Biochemist: How does the starting antibody Fv sit on its target, a DUF4936 family protein from Roseateles?

Target: MTPGELYVYYKLRPEDGPTARAAFEAARGSAHIRLMQRVDEGQLLTWMEIYTASDTAFEPVIARAMQAFAQGGRHVERFAPLS

Starting design: VH: EVQLQQSGPELVKPGASVKMSCKASGYTFTKYINHWVKQKPGQGLEWIGYINAYNGEAKYNEKFKGKATLTSDKSSSTAYMELSSLTSEDSAVYYCARMVYDDYWGQGTLVTVSA VL: DIVMTQSPATLSVTPGDRVSLSCRASQSVYKALHWYRQKSHESPRLLIKYARKRSSGIPSRFSGSGSGSDFTLSINSVEPEDVGVYYCQNFYYDSLTFGSGTKLEIK

This is the structural model for those sequences.
Amino acid sequence: MTPGELYVYYKLRPEDGPTARAAFEAARGSAHIRLMQRVDEGQLLTWMEIYTASDTAFEPVIARAMQAFAQGGRHVERFAPLS
Amino acid sequence: EVQLQQSGPELVKPGASVKMSCKASGYTFTKYINHWVKQKPGQGLEWIGYINAYNGEAKYNEKFKGKATLTSDKSSSTAYMELSSLTSEDSAVYYCARMVYDDYWGQGTLVTVSA
Amino acid sequence: DIVMTQSPATLSVTPGDRVSLSCRASQSVYKALHWYRQKSHESPRLLIKYARKRSSGIPSRFSGSGSGSDFTLSINSVEPEDVGVYYCQNFYYDSLTFGSGTKLEIK
């Protein structure tokens, strides 16, 4: 059984970007969870969190920290390497 | 329920070291960061640093580098702080906490440094 | 280094008064600011998170406002149980910083 990775995305208000980033950094500490922003234009920011297989158990902690900022929904998708 | 149970008060001499503990229960210890906060009698709160039980890494307020050492033990769900080369300036209550996106605090450990 | 300056240092009030506690950051922390209350011989308790949002279980008489570098905690009708020291805390930069505190006393 191959461990999966999580790809988690949500939208947030642009004015909340700096505060939400601070909350994310505080929640992840030194864990190796990447935070990406979609490069296209929109009225809301779209952020993507990327969890390696060894970090997926940490996702609920990050979800709780980001709860105050996510607009609409928090979308969680699991991917495994093609064999 | 989440609880952070800290070790009892310590009376120690100048120049010595002290190691205190913060035992976590009611949650998965390795998924959360444990912060430490100093409060001298009648004074404000001062952040010391954190230990990330997930990967064992610590981060320190620059003021406490060399004074405090933060560690954790996954098997006992316990975070530790050791204070070295104690002086009267180290006499304080020390809290462990899950904070920023959480609000869970230990009851505090009183350290008294006295000749 | 971020300096969090709170004023006044001490505030003596009568139950029912409306009060405002100030917290200023030496540079912008956006809304990455929390307010805590610490009662005598107790651990701190989170009152307001992200500058403006009441924490769970906090009475509606508490409110927060501001962003950037200038923040206010308001209590619209002080009760005797509100005695304690109020701290602001920034978490925007690499280290967490508490303000010096505002002590609230009842006359």
């Amino acid at each position: 059984m191959t461990p999966g990775e999580l790809y988690v995305y949500y939208k947030l208000r642009p004015e909340d970007g700096p505060t939400a980033r601070a909350a994310f950094e505080a929640a992840r500490g030194s864990a190796h969870i990447r935070l990406m922003q979609r490069v296209d234009e929109g009225q809301l920011l779209t952020w993507m969190e990327i969890y390696t297989a060894s970090d997926t158990a940490f996702e609920p902690v990050i979800a709780r920290a980001m709860q105050a900022f996510a607009q609409g929904g928090r979308h969680v998708e699991r991917f495994a390497p093609l064999s | 329920e989440v609880q952070l149970q800290q070790s009892g008060p310590e009376l120690v001499k100048p120049g010595a070291s002290v190691k205190m503990s913060c035992k976590a229960s009611g949650y998965t210890f390795t998924k959360y960061i444990n912060h430490w906060v100093k409060q001298k009698p009648g004074q404000g709160l001062e952040w010391i640093g954190y230990i990330n039980a997930y990967n064992g890494e610590a981060k320190y307020n620059e003021k406490f580098k060399g004074k405090a050492t933060l560690t954790s033990d996954k098997s006992s769900s316990t975070a530790y702080m050791e204070l070295s080369s104690l002086t009267s300036e180290d006499s304080a209550v020390y809290y462990c906490a899950r904070m920023v996106y959480d609000d869970y605090w230990g009851q505090g450990t009183l350290v008294t440094v006295s000749a | 280094d971020i300096v969090m300056t709170q004023s006044p240092a001490t505030l003596s009030v009568t139950p029912g008064d409306r009060v405002s506690l100030s917290c200023r950051a030496s540079q912008s922390v956006y809304k990455a600011l929390h307010w805590y209350r610490q009662k005598s011989h107790e651990s701190p308790r989170l009152l307001i998170k992200y500058a403006r949002k009441r924490s769970s279980g906090i009475p509606s008489r508490f409110s927060g406002s501001g962003s950037g570098s200038d923040f206010t905690l308001s209590i619209n009708s002080v009760e005797p149980e509100d005695v304690g020291v109020y701290y602001c805390q920034n978490f925007y930069y690499d280290s967490l910083t508490f303000g010096s505190g505002t002590k609230l006393e009842i006359k």

Structural biologist: Every structure and binding effect here is a computer prediction, not a measurement. I mark binder residues HC or LC, for heavy or light chain, and number each chain sequentially; unmarked residues are the target's.

The Fv covers alanine-rich helices and an adjoining loop. CDR-H3 lies against target A26, A27, V61 and A65, with HC D102 salt-bridged to R64. CDR-H2 hydrogen-bonds to S30 in the loop. The light chain covers P18, T19, A22 and A23, and LC K31 pairs with D16.

Biochemist: What does LC Y92L do in CDR-L3?

Structural biologist: It comes out ahead in the prediction and becomes the template, the design we build on and compare against. The tyrosine rests on target P18, whereas leucine only grazes A22. LC D94 gains packing on E25, while HC K31 loosens from A57 and HC N52 loses its bond to S30. The smaller side chain may help by letting the loop settle differently.

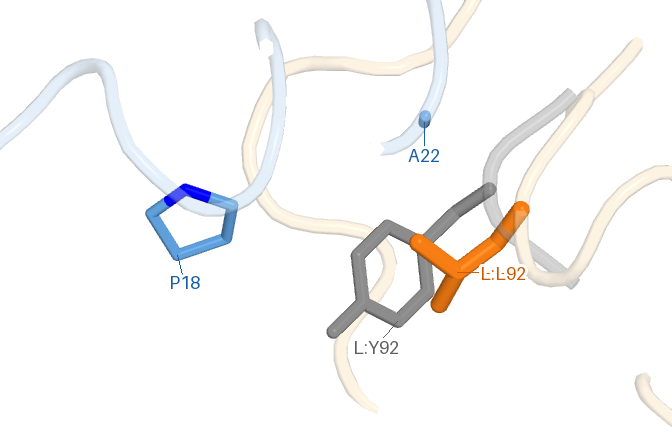
LC Y92L near target P18 and A22, with the old side chain gray, the new one orange and target residues blue. The close-ups each come from a single predicted structure, whose polar contacts are dashed; only those that persist from model to model count as bonds in the text.

Biochemist: And HC K31L with LC K31R, one in each CDR1?

Structural biologist: Computed binding holds level, so the template stays. The leucine turns a light touch on target A57 into packing. Arginine keeps the lysine's salt bridge to D16 and contacts with T19, but sits near the positive R13. A small gain and a repulsion might cancel.

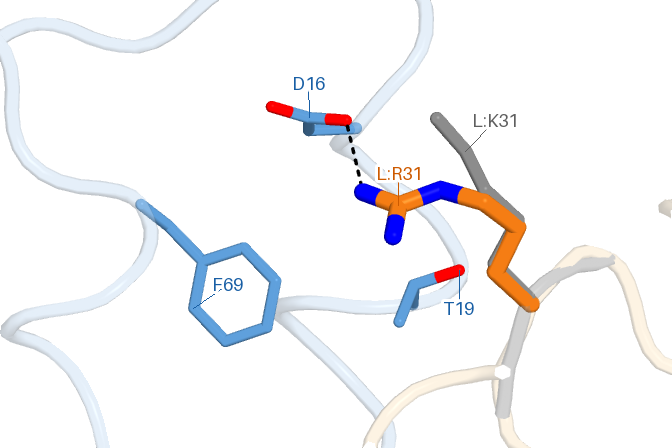
LC K31R with target D16, T19 and F69.

Biochemist: What about HC Y50H and HC Y54I in CDR-H2?

Structural biologist: That mutant ranks about the same. Histidine lies against target G29 just as tyrosine does. Isoleucine gives up a hydrogen bond to the S54 backbone but packs against A57 and F58, so nonpolar contact may compensate.

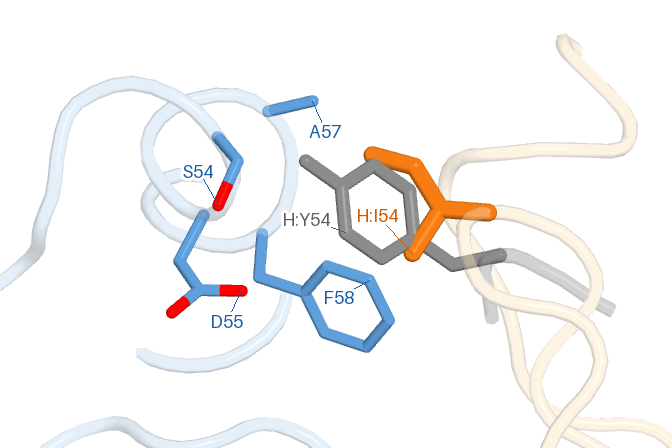
HC Y54I with target S54, D55, A57 and F58.

Biochemist: How do LC A32L and LC Y50M fare together?

Structural biologist: They fall far behind in the prediction, and the mutant cannot be placed reliably. In the template, the alanine sits just within reach of target T19 and A22, and the CDR-L2 tyrosine leans on A68 and F69. Leucine may crowd the helix, or methionine may replace the flat ring poorly.

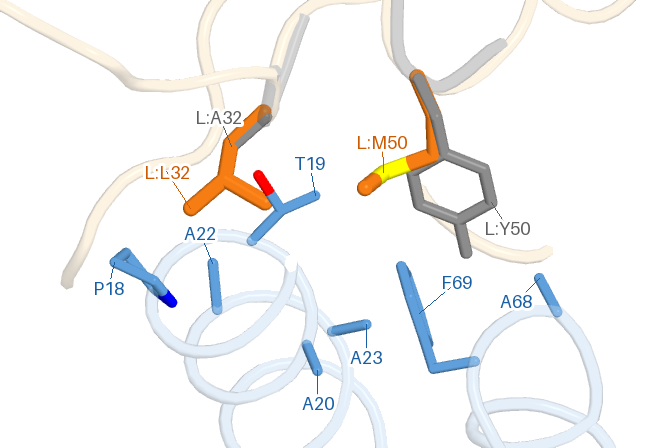
LC Y50M and LC A32L laid onto the template's pose, near target T19, A22, A68 and F69.

Biochemist: What happens with HC I33L in CDR-H1 plus HC Y54R?

Structural biologist: Computed binding goes down. Leucine only skims target G29, where isoleucine packs. Arginine keeps the bond to the S54 backbone but loses the ring's packing on S54 and F58, and CDR-H3 contacts shift too. A charge may suit that partly nonpolar patch poorly, though either swap could be responsible.

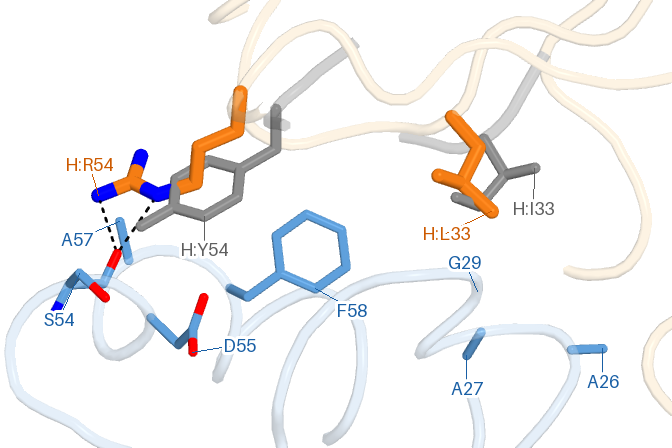
HC Y54R and HC I33L with target G29, S54 and F58.

Biochemist: Suppose HC I33L comes with LC Y93E instead?

Structural biologist: This mutant ranks far lower. Leucine again loosens from target G29, and glutamate finds no lasting contact where the CDR-L3 tyrosine brushes E25. Repulsion between the two glutamates is plausible, but these modest contact changes hardly explain so large a drop.

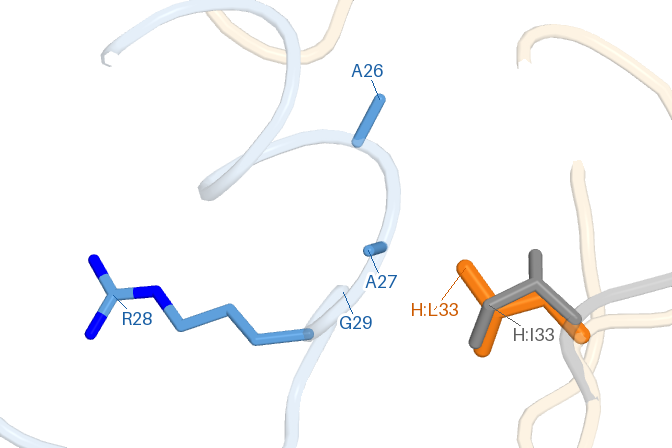
HC I33L with target A26, A27, R28 and G29.

Biochemist: And HC Y50A with HC D102S in CDR-H3?

Structural biologist: Computed binding goes down sharply, with no dependable pose to inspect. Alanine removes the ring that covers target G29, and serine removes the charge that pairs with R64. Either loss could unseat the heavy chain.

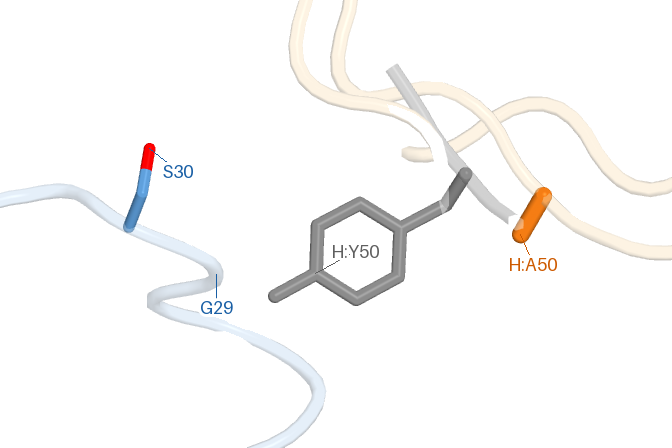
HC Y50A with target G29 and S30.

Biochemist: What comes of HC T30V and HC Y54W?

Structural biologist: The prediction puts them level with the template. Valine, like threonine, hardly reaches target F58. Tryptophan packs against A57 and F58 and hydrogen-bonds to D55 instead of the S54 backbone. Another ring with a hydrogen-bond donor apparently does much the same job.

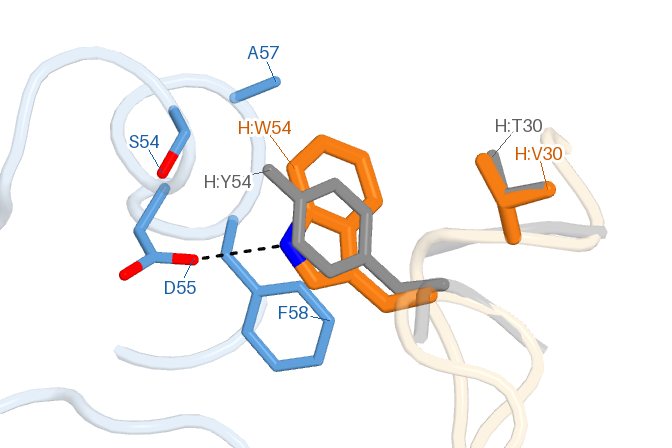
HC Y54W and HC T30V with target S54, D55, A57 and F58.

Biochemist: What about two histidines, HC Y50H and LC Y93H?

Structural biologist: The ranking hardly moves. Each inherits its tyrosine's role, the first resting on target G29 and the second grazing E25. Smaller polar rings seem acceptable at both sites.

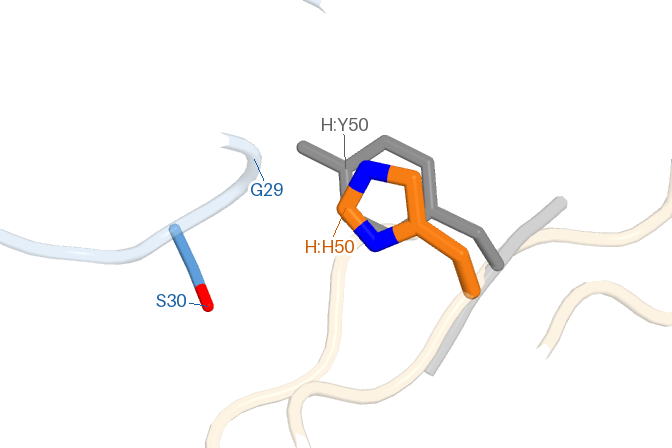
HC Y50H with target G29 and S30.

Biochemist: And LC L96F alone, in CDR-L3?

Structural biologist: Computed binding is essentially unchanged. Leucine has no consistent target contact, while phenylalanine reaches A26. However, HC V100 loses its packing there, and HC Y101 shifts from V61 toward A23 and A26. The added bulk seems only to redistribute contact.

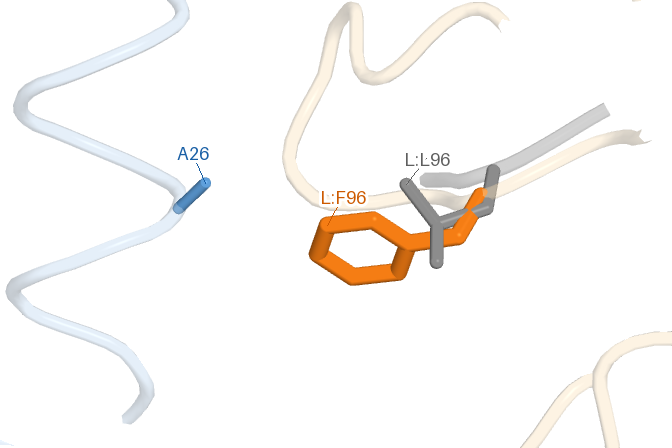
LC L96F with target A26.

Biochemist: How about HC N55D and HC E57D in CDR-H2?

Structural biologist: The pair comes out far behind in the prediction, without a trustworthy placement. In the template, the asparagine hydrogen-bonds to target S30 and the glutamate lies against it. The swaps remove a donor, add a negative charge and shorten a side chain, which may spoil the fit to this loop.

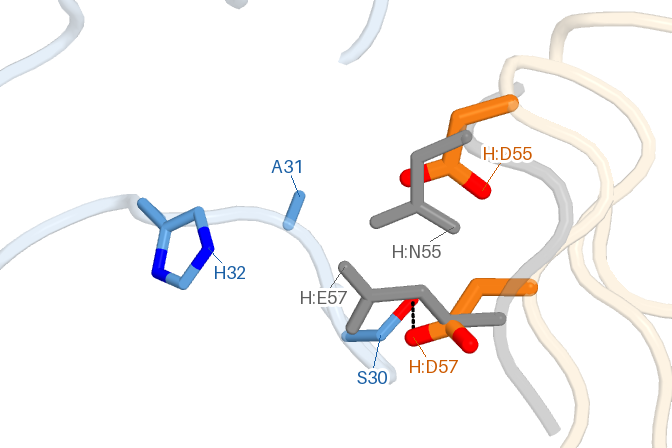
HC E57D and HC N55D with target S30, A31 and H32.

Biochemist: What do HC Y101V and LC S95I do in the CDR3 loops?

Structural biologist: They rank higher, and both enter the template. Valine keeps the tyrosine's packing on target A27 and A65 but gives up V61, and HC N52 regains its bond to S30. A compact nonpolar side chain may fit better against those helical alanines. Neither serine nor isoleucine at LC 95 holds a target contact, though that swap could contribute indirectly.

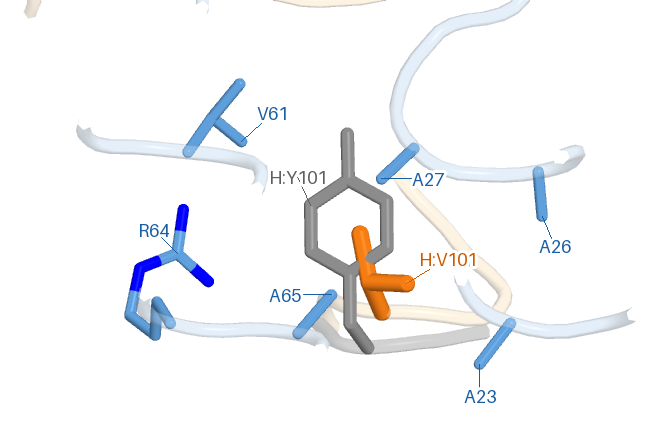
HC Y101V with target A27, V61 and A65.

Biochemist: What if HC K31L is paired with HC I33P?

Structural biologist: Computed binding goes up, making this the template. Lysine packs only against target A57, whereas leucine spans A57, F58 and V61, a hydrophobic patch that suits it. Proline has less contact with G29 than isoleucine, but HC Y50 gains a hydrogen bond to that backbone and packs against S30. Since the earlier mutant with HC K31L ranks level, proline may help by shaping CDR-H1, but the template also differs and neither swap is isolated.

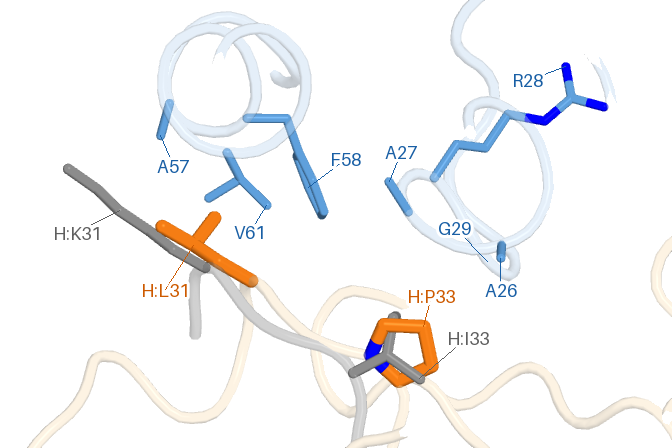
HC K31L and HC I33P with target G29, A57, F58 and V61.

Biochemist: And HC Y32W with LC Y30P, in the CDR1 loops?

Structural biologist: That mutant ranks lower. Tryptophan keeps target V61 and adds R64, and proline still meets P18, so local contacts don't explain it. Farther off, HC Y50, HC N55 and HC E57 each lose a contact with S30, which may contribute.

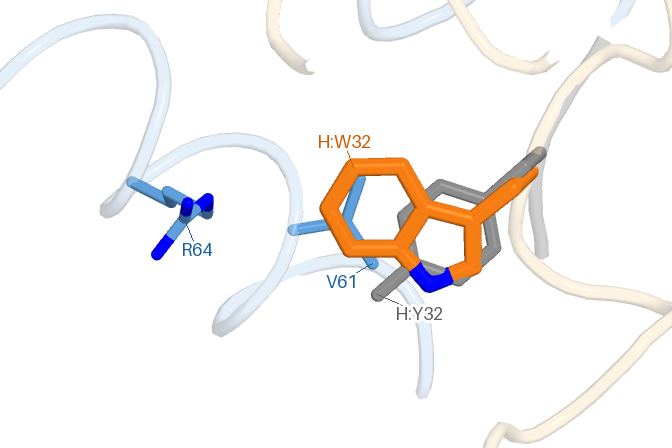
HC Y32W with target V61 and R64.

Biochemist: What does LC D94N do by itself?

Structural biologist: It ties with the template in the prediction. Aspartate lies against target E25, while neutral asparagine hydrogen-bonds to its backbone, so the charge appears dispensable. The same S30 contacts disappear as in the previous mutant, so their loss alone probably doesn't explain that drop.

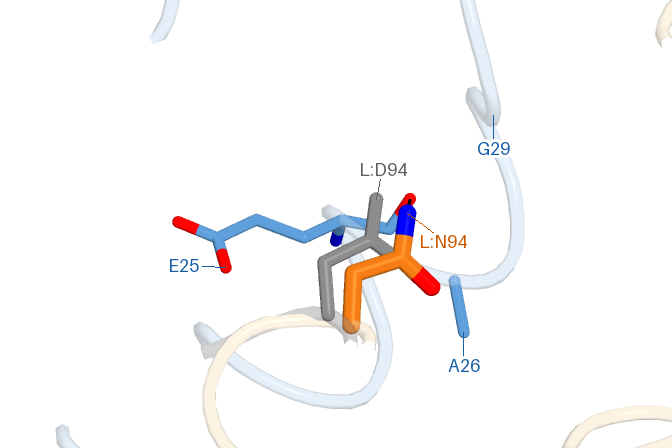
LC D94N with target E25, A26 and G29.

Biochemist: And LC D94N together with HC N52F in CDR-H2?

Structural biologist: Computed binding stays about where it is. The original HC asparagine only skims the target, whereas phenylalanine presses against S30, A31 and F58. LC N94 again bonds to the E25 backbone. But HC Y50 and HC Y54 lose hydrogen bonds to G29 and S54, perhaps offsetting the new packing.

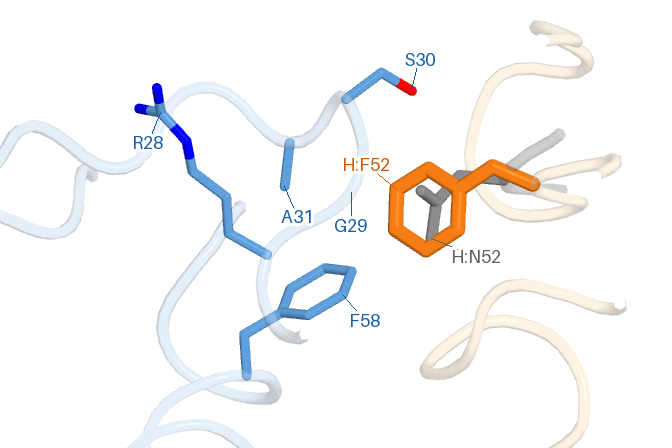
HC N52F with target S30, A31 and F58.

Biochemist: How does HC N52F do with HC E57D?

Structural biologist: It ranks alongside the template, which stays. Phenylalanine covers target R28 through A31 and F58, while HC Y50 loses its hold on G29 and S30. Aspartate still bonds to S30 but lacks the glutamate's bond to H32. Its tolerance here casts suspicion on HC N55D in the earlier double-aspartate mutant, although the backgrounds differ.

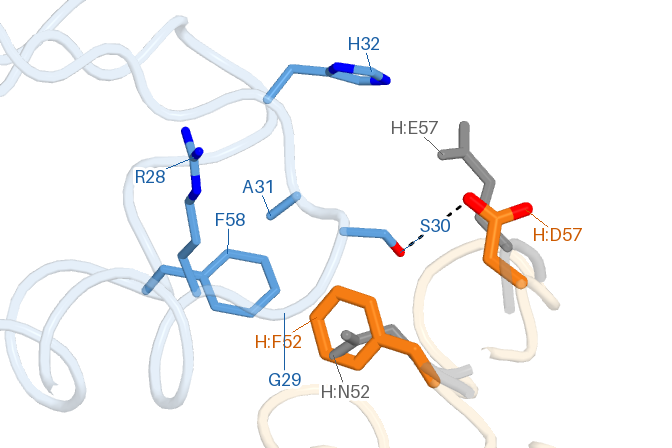
HC N52F and HC E57D with target R28 through H32 and F58.

Biochemist: Which design is best overall?

Structural biologist: The one carrying HC K31L, HC I33P, HC Y101V, LC Y92L and LC S95I. It ranks far higher than the start, with moderate confidence in its predicted interface.

Final design: VH: EVQLQQSGPELVKPGASVKMSCKASGYTFTLYPNHWVKQKPGQGLEWIGYINAYNGEAKYNEKFKGKATLTSDKSSSTAYMELSSLTSEDSAVYYCARMVVDDYWGQGTLVTVSA VL: DIVMTQSPATLSVTPGDRVSLSCRASQSVYKALHWYRQKSHESPRLLIKYARKRSSGIPSRFSGSGSGSDFTLSINSVEPEDVGVYYCQNFLYDILTFGSGTKLEIK

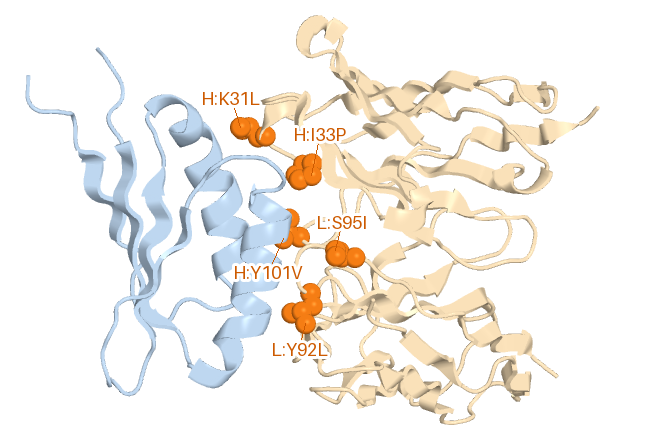
The whole final complex, with the target pale blue, the binder pale orange and side chains that differ from the start as orange spheres.

Biochemist: So what does this target want from a binder?

Structural biologist: On the helices, the predictions favor modest nonpolar side chains: HC L31 against target A57, F58 and V61, HC V100 against A26, and HC V101 against A27 and A65. LC Y30, LC Y50 and LC F91 supply rings alongside. Leucine beats tyrosine at LC 92, the only gain traced to a single swap.

At the target's G29 and S30, they favor a ring at HC 50 and hydrogen-bonding groups at HC 55 and HC 57. Nearby, HC 54 accepts tyrosine, tryptophan or isoleucine against F58. The favored design also keeps a negative HC 102 opposite R64 and a positive LC 31 opposite D16.

The cautions all come from paired swaps. The predictions disfavor mutants with new acids at HC 55 or LC 93, or with leucine at HC 33. They also disfavor trimming HC Y50 and HC D102 together, enlarging LC A32 while replacing LC Y50, and combining HC Y32W with LC Y30P. Extra aromatic bulk at HC 52 or LC 96 makes new contacts at the expense of others, with no computed gain.